A single glutamate near the end of a helix was the most distinctive residue of the site studied here, because five separate binder side chains converged on it in the starting model. The target was the MTTase N-terminal domain of the ribosomal protein uS12 methylthiotransferase RimO from Prochlorococcus marinus, an enzyme that modifies a ribosomal protein. The binder was a helical minibinder of 65 residues.

Target sequence: SKVAFSHVGCEKNLVDTEHMQGLLDKEGYEVDSNINDANVVVVNTCSFIETAREESIRKILEYTNQGKEVIVAGCMAQHFKDELIREIPEIKGLVGTGDYQKIAKVLDRVEQ

Starting binder sequence: MSLDEFKKLSEKEQIRVMRNAGLTEEEIMSQSTPEDLARIAIKKGLSFFTILFAISLYRRLKAAQ

Computed backbone of the complex, before any changes:
Amino acid sequence: SKVAFSHVGCEKNLVDTEHMQGLLDKEGYEVDSNINDANVVVVNTCSFIETAREESIRKILEYTNQGKEVIVAGCMAQHFKDELIREIPEIKGLVGTGDYQKIAKVLDRVEQ
Amino acid sequence: MSLDEFKKLSEKEQIRVMRNAGLTEEEIMSQSTPEDLARIAIKKGLSFFTILFAISLYRRLKAAQ
């Protein structure tokens, strides 16, 4: 399956995004820069600032509304996991900060 | 107020909380998707938790019909 990444927030999220992309490429996933072509979107989120938290929610909802399989990664997944799962049950997986090595395992479950 | 505290409120109380925050029941129910609701809430300057409250109430009201 094609996997795309969408990130919200600062440049620091980019390093984590690149790390996860590398892990997925190693596992044979097709990482695509074009979200429109992808079946799966990993939203790498930041919770440092209020506007980033707000935009993260909007992006997550945008992709679930489009029928994408959404995985939420990063600070929002780490700190607001329970709230996200309860209010956006469409989310297919969550990967907290420091757990990005698990991204392939999470995608394997979603692809089943 | 936490999301847990908000979710324990009656529907009538939830509507009042959202109205006081700047979102009427009509504004909430007129949205076709939770994304559209989030867009108007952000435009109104509502905080992250207030957006979650709105989505929670939206889903509750839509589930009721």
């Amino acid at each position: 399956s094609k996997v795309a990444f969408s990130h919200v927030g600062c440049e620091k999220n980019l390093v984590d995004t690149e790390h996860m992309q590398g892990l997925l490429d190693k596992e044979g996933y097709e990482v695509d820069s074009n979200i429109n072509d992808a079946n799966v979107v990993v939203v790498n989120t930041c919770s440092f600032i209020e506007t980033a938290r707000e935009e993260s929610i909007r992006k997550i909802l945008e992709y679930t509304n489009q029928g994408k399989e959404v995985i939420v990664a990063g600070c929002m997944a780490q700190h607001f996991k329970d709230e996200l799962i309860r209010e956006i049950p469409e989310i297919k997986g969550l990967v907290g900060t420091g757990d990005y090595q698990k991204i392939a395992k999470v995608l394997d479950r979603v692809e089943q | 107020m936490s999301l847990d505290e908000f979710k324990k409120l009656s529907e009538k109380e939830q509507i009042r909380v959202m109205r006081n925050a700047g979102l009427t029941e009509e504004e909430i129910m007129s949205q076709s998707t939770p994304e559209d609701l989030a867009r108007i809430a952000i435009k109104k300057g509502l905080s992250f938790f207030t957006i979650l409250f709105a989505i929670s109430l939206y889903r509750r009201l839509k589930a009721a019909q």

The glutamate is target Glu87. In the starting model, binder Leu3 and Leu52 lay against it, Lys7 formed a salt bridge with it, Ser56 hydrogen-bonded to it, and Arg59 hydrogen-bonded to its backbone. The rest of the site was a helical surface rich in acidic residues (Glu50, Glu54, Glu62, Glu83), interrupted by the basic Arg53, Arg58 and Arg86 and by apolar patches at Ile57, Leu61 and Phe80. Every structure and every binding outcome below was computed from models, not measured, and should be read as a prediction. Each candidate was compared with the reference, the best design up to that point.

The first candidate combined Glu35→Arg + Leu46→Tyr + Phe49→Tyr. For this set, the predicted direction of binding was downward, by a large margin, and the reference stayed. Binder Glu35, on helix 4, had paired with target Arg58 and lain against Leu61 and Glu62. Leu46, in the loop before helix 5, only grazed Glu54, while Phe49 on helix 5 covered Phe80. The model settled on no reliable placement for the new side chains, so the loss could not be divided among them.

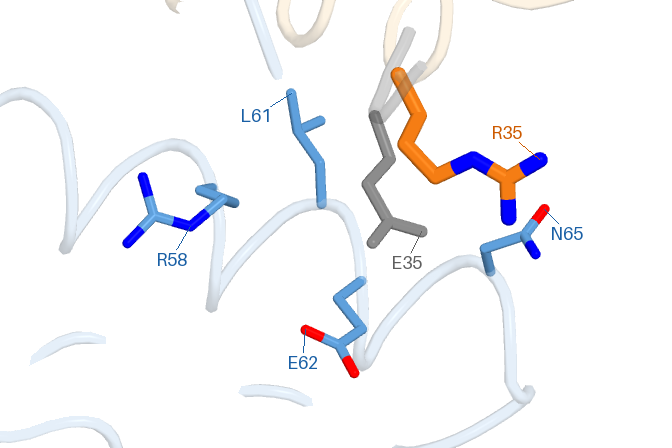
Close-up of Glu35→Arg beside target Arg58, Leu61, Glu62 and Asn65, with the old side chain gray, the new one orange and target residues blue. Only one of the repeated predictions is pictured each time, with dashes for its possible hydrogen bonds; the discussion ignores those that don't recur across predictions.

The second candidate carried Leu3→Asn + Thr33→Asn + Ser47→Tyr. It bound far worse than the reference, according to the prediction, and was not carried forward. Leu3, on helix 1, had rested against target Glu83 and Glu87; Thr33, in the loop before helix 4, had touched Asn65; Ser47 had made only slight contact with Glu50 and Glu54. The new contacts could not be read with confidence. Losing the apolar side chain at position 3 may have contributed, but the three replacements were not separated.

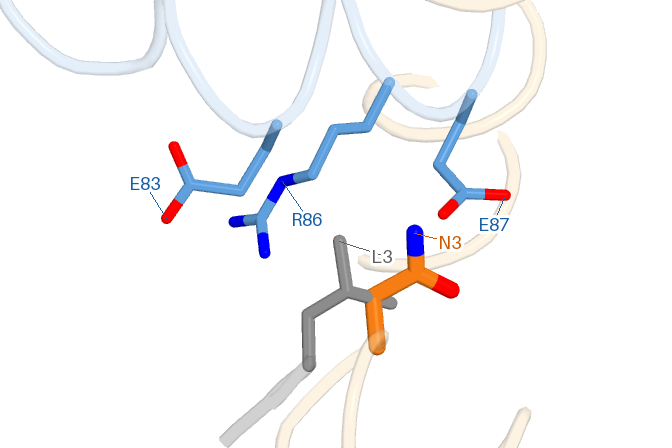
Close-up of Leu3→Asn near target Glu83, Arg86 and Glu87, with the variant laid onto the earlier design's pose.

The next candidate held Glu35→Arg alone. Given this replacement, the model expected diminished binding, and the reference was kept. The original glutamate had offered target Arg58 an opposite charge, at the cost of sitting close to the like-charged Glu62. Arginine gave up that salt bridge and brought a second positive charge towards Arg58, a likely reason for the decline, although its modelled position was uncertain. The loss was smaller than that of the earlier trio containing the same replacement.

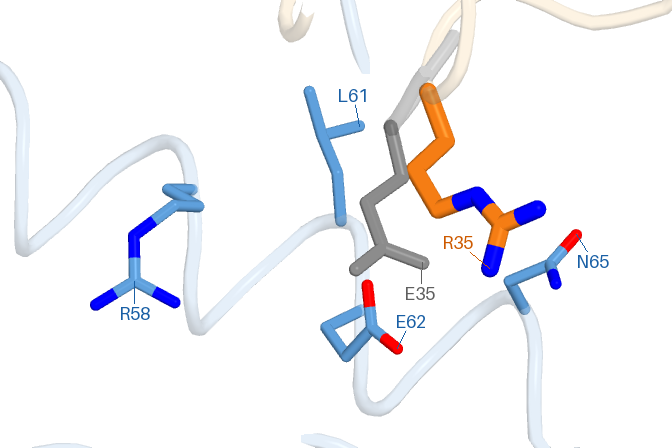
Close-up of the single replacement Glu35→Arg, with target Arg58, Leu61, Glu62 and Asn65.

Glu35→Asp + Phe48→Tyr + Leu52→Tyr came next. The verdict was a large predicted reduction in binding, and the reference stood. Phe48 and Leu52 both lie on helix 5. Phe48 had covered target Arg53, Ile57, Met76 and Phe80, and its backbone had hydrogen-bonded to Glu50; Leu52 had rested on Glu83 and Glu87. Aspartate kept the negative charge at position 35 but was shorter. With no dependable pose for the new side chains, the cause remained open.

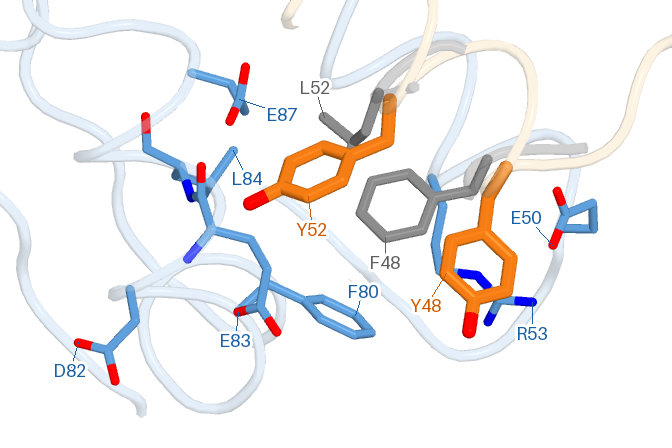
Close-up of Phe48→Tyr and Leu52→Tyr near target Glu50, Arg53, Phe80, Glu83 and Glu87, with the variant laid onto the earlier design's pose.

The following candidate joined Lys7→Arg + Phe49→His + Arg59→Lys. Adding them was predicted to make binding weaker, so none was carried forward. At position 7, on helix 1, arginine kept the salt bridge to target Glu87 but also lay against the like-charged Arg86. At position 59, lysine preserved both the hydrogen bond to the Glu87 backbone and the salt bridge to Glu90. Histidine at position 49 merely brushed Phe80 and Glu83, where phenylalanine had covered Phe80. That lost apolar contact was a plausible contributor, not an isolated cause.

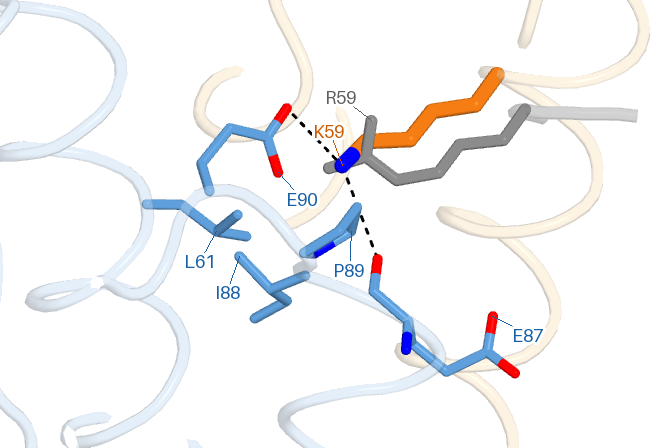
Close-up of Arg59→Lys near target Leu61, Glu87, Ile88, Pro89 and Glu90.

Glu35→Tyr was then assessed alone for its effect on binding to the target; the candidate was predicted to bind more strongly than the reference, and took its place. Tyrosine gave up the salt bridge to target Arg58 but lay across Leu61, Glu62 and Asn65. It also removed the negative charge that had sat near Glu62. The broad aromatic side chain probably suited this mixed surface better than a small charged one. Elsewhere, Leu52 gained contact with Ile57, while Pro34 and Arg39 lost theirs with Leu61 and Arg58.

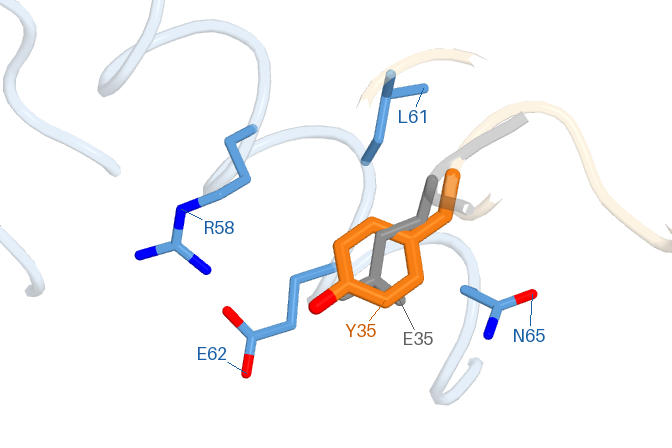
Close-up of Glu35→Tyr beside target Arg58, Leu61, Glu62 and Asn65.

On that new reference, a candidate combined Thr33→Ser + Tyr35→Phe + Ser47→Arg. The predicted direction was downward, and the reference was retained. Phenylalanine touched the same target residues as tyrosine: Leu61, Glu62 and Asn65. Serine at position 33 held Asn65 less well than threonine had. Arginine at position 47 gained a salt bridge to Glu50, yet this did not rescue the set. The contacts did not show which replacement was responsible.

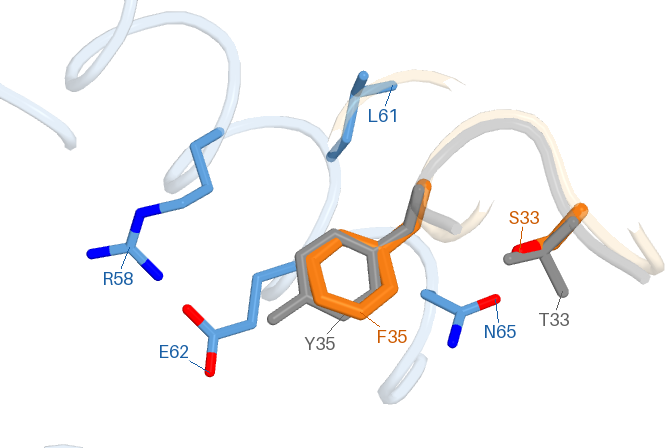
Close-up of Tyr35→Phe and Thr33→Ser near target Arg58, Leu61, Glu62 and Asn65.

The next set was Arg39→Lys + Ser47→Thr + Phe49→Met. This candidate probably bound better than the reference, by the model's estimate, and all three replacements were carried forward. Position 39, on helix 4, had no steady target contact before or after. Threonine at position 47 made fuller contact with target Glu50, perhaps because it is slightly larger than serine. Methionine at position 49, by contrast, touched Phe80 less than phenylalanine had. The gain therefore belonged to the set, and its source was not settled.

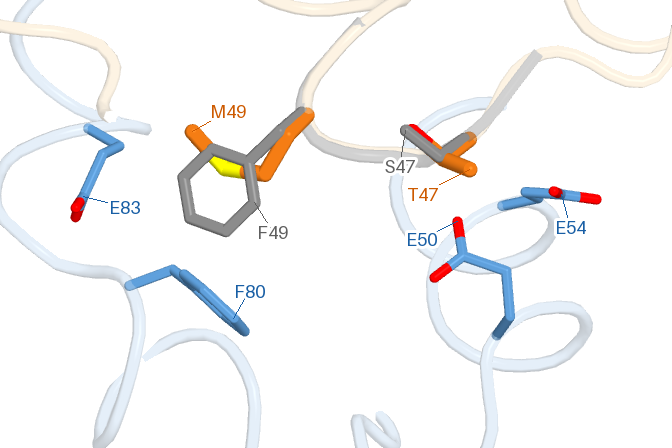
Close-up of Ser47→Thr and Phe49→Met near target Glu50, Glu54, Phe80 and Glu83.

Lys7→Arg + Pro34→Leu + Thr47→Asn + Phe48→Ser followed. Given these four, the model expected improved binding, and the candidate became the reference. Leucine at position 34, at the start of helix 4, gained firmer contact with target Leu61, an apolar match. Serine at position 48 lost Ile57, Met76 and Phe80 but added a hydrogen bond to Glu50 while its backbone bond there remained. Arg7 again bridged to Glu87 beside Arg86, and Asn47 still touched Glu50. Tyr35, itself unchanged, now hydrogen-bonded to Arg58. No single replacement could be credited.

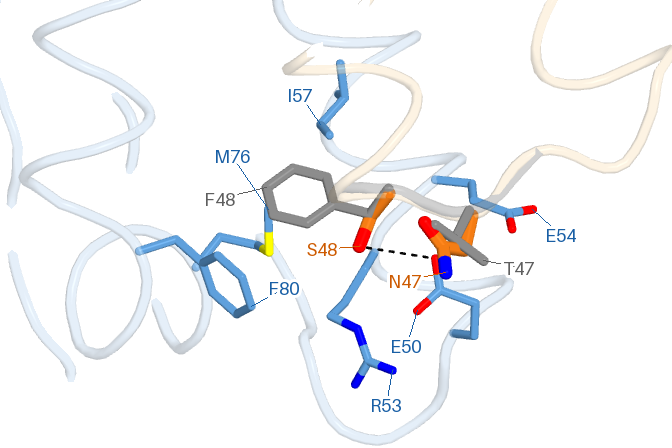
Close-up of Phe48→Ser and Thr47→Asn near target Glu50, Arg53, Ile57, Met76 and Phe80.

Ile15→Ala + Thr33→Asn + Ile55→Val was tried next. The verdict was improved binding, again as a prediction, and all three were kept in the new reference. Ile15, on helix 2, had no steady contact with the target, and neither did its alanine replacement. Asn33 kept the contact with target Asn65, and Val55, on helix 5, kept the one with Glu87. Since the listed contacts were essentially unchanged, they did not explain the gain.

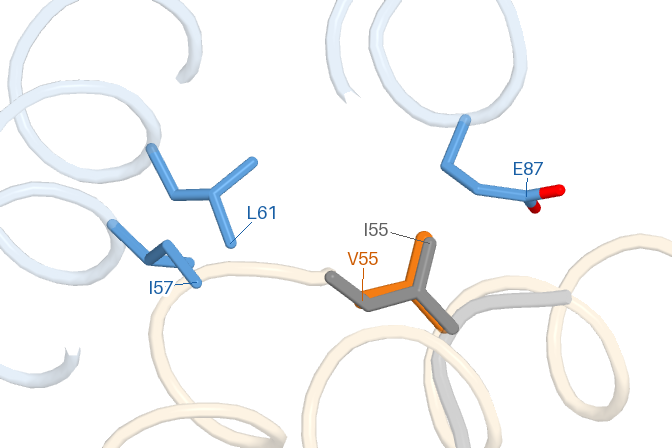
Close-up of Ile55→Val near target Ile57, Leu61 and Glu87.

Tyr35→Met was then made alone. Adding it was expected to weaken binding, and the reference stayed in place. Tyrosine had hydrogen-bonded to target Arg58 and lain against Arg58, Leu61, Glu62 and Asn65. Methionine reached only Glu62 and Asn65. Its flexible, apolar side chain could not replace the hydrogen bond, and the narrower contact was a likely reason for the decline.

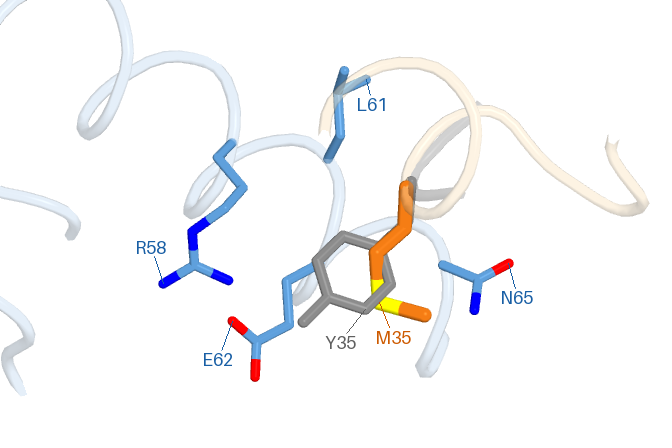
Close-up of Tyr35→Met beside target Arg58, Leu61, Glu62 and Asn65.

Ile51→Arg, also a single replacement, was assessed for binding to the target; the candidate was predicted to bind far less strongly than the reference, which was retained. Ile51, on helix 5, had rested against target Glu54. An arginine might seem suited to an acidic neighbour, but the model found no trustworthy arrangement for it. Losing a compact apolar side chain may have mattered more than the opposite charge, though the contacts could not confirm this.

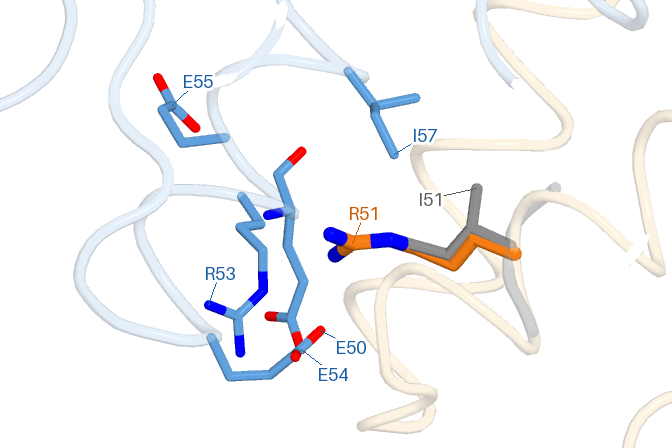
Close-up of Ile51→Arg near target Glu50, Arg53, Glu54, Glu55 and Ile57, with the variant laid onto the earlier design's pose.

The next candidate combined Leu3→His + Leu52→Met + Val55→Tyr. The predicted direction was steeply downward, and the reference was unchanged. In the reference, Leu3 lay against target Glu83, Arg86 and Glu87, Leu52 against Ile57 and Glu87, and Val55 against Glu87. No new contact was modelled with confidence. The set altered polarity at position 3 and size at position 55, so the loss could not be assigned to either, or to methionine.

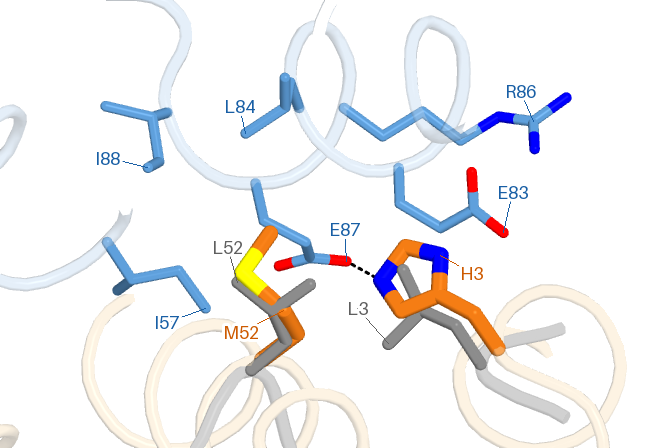
Close-up of Leu3→His and Leu52→Met near target Ile57, Glu83, Arg86 and Glu87.

Tyr35→Arg returned arginine to position 35, now as a single replacement in the improved background. The candidate bound much worse than the reference, according to the model, and was set aside. Arginine touched target Glu62 and Asn65, as methionine had, but lost Leu61 and both interactions with Arg58. The steeper predicted fall than with methionine fitted a positive charge being poorly suited to the neighbourhood of Arg58.

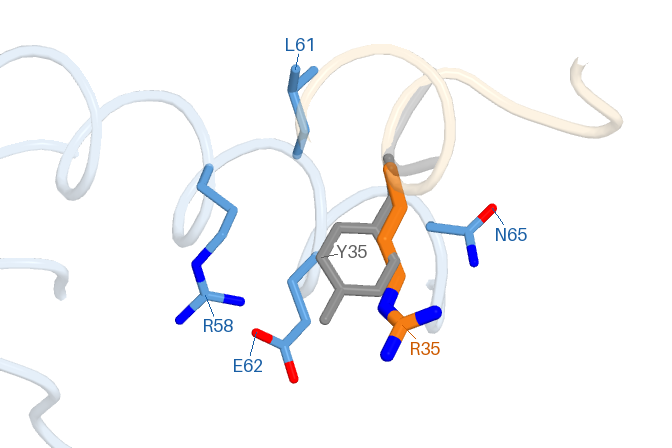
Close-up of Tyr35→Arg beside target Arg58, Leu61, Glu62 and Asn65.

Ile42→His was made alone on helix 4. Given this replacement, the model expected binding to be essentially unaltered, and the reference was kept. Histidine retained the contacts with target Glu54 and Arg58 and added a hydrogen bond to Glu54. Tyr35, however, lost its hydrogen bond and contact with Arg58. The gain and the loss may have offset each other.

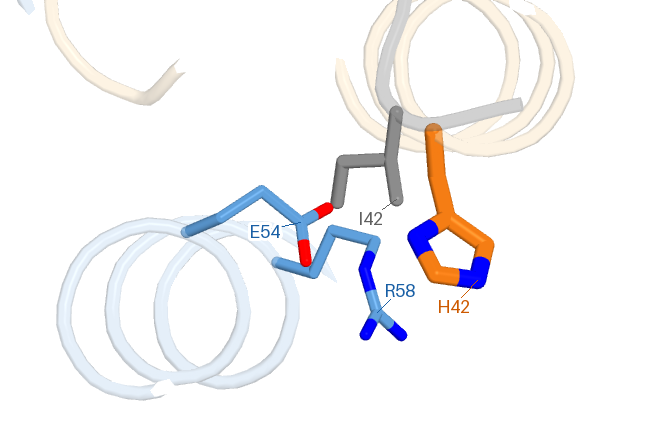
Close-up of Ile42→His near target Glu54 and Arg58.

Leu52→Glu was likewise tested alone. The verdict was a large predicted reduction in binding, and the reference remained. Leu52 had rested against target Ile57 and Glu87. Glutamate replaced an apolar side chain with a negative charge in an already acidic area, which probably explained the fall, although its pose was not reliable.

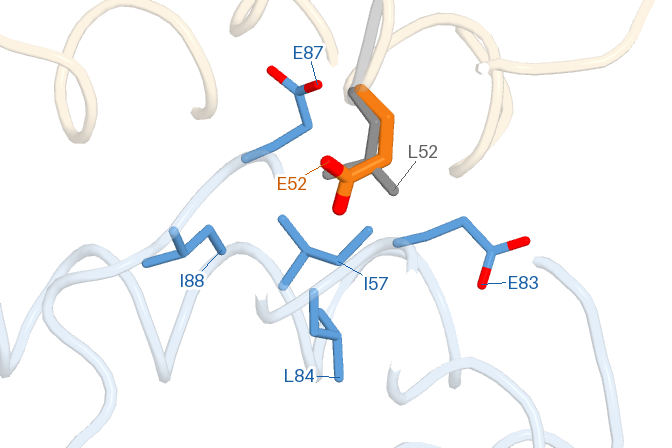
Close-up of Leu52→Glu near target Ile57, Glu83, Glu87 and Ile88, with the variant laid onto the earlier design's pose.

The overall best was thus the reference established with Ile15→Ala + Thr33→Asn + Ile55→Val, which also carried every replacement adopted before it. Its binding was predicted to be far better than that of the starting design, and its modelled interface was confident.

Final binder sequence: MSLDEFRKLSEKEQARVMRNAGLTEEEIMSQSNLYDLAKIAIKKGLNSMTILFAVSLYRRLKAAQ

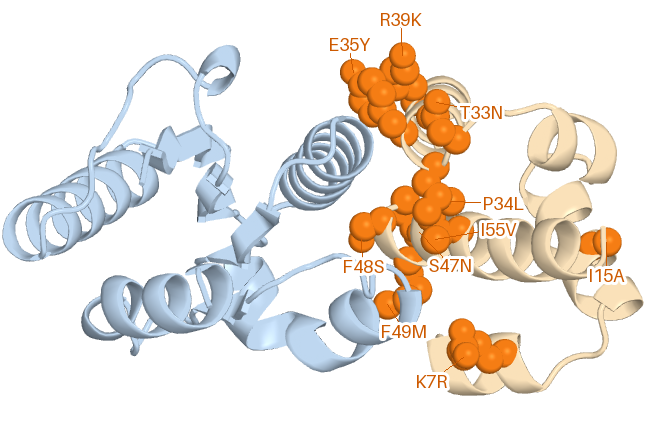
The whole final complex, with the target pale blue, the binder pale orange and the side chains that differ from the start shown as orange spheres.

For this target, the predictions favored a tyrosine at binder position 35, where it met target Arg58, Leu61, Glu62 and Asn65. Arginine and methionine were each predicted to be worse there when tested alone; phenylalanine and aspartate appeared only in losing sets. Apolar side chains were favored at positions 51 and 52, where a single charged replacement was costly in each case. Leucine at position 3 looked worth keeping, though its polar replacements were never isolated. Position 42 tolerated either isoleucine or histidine.

Around Glu87, the final model used Arg7, Ser56 and Arg59 for polar contacts, with Arg59 also reaching Glu90 and Asp4 pairing with Arg86. These roles suit the local charges, but their individual value was not established. Small polar residues at positions 47 and 48, facing Glu50, and leucine at position 34, facing Leu61, belonged to improved sets and remain reasonable rather than proven choices. The predictions advise against placing positive charge beside Arg58 or negative charge beside Glu87, and against assuming that an opposite charge alone can replace a well-fitted apolar contact.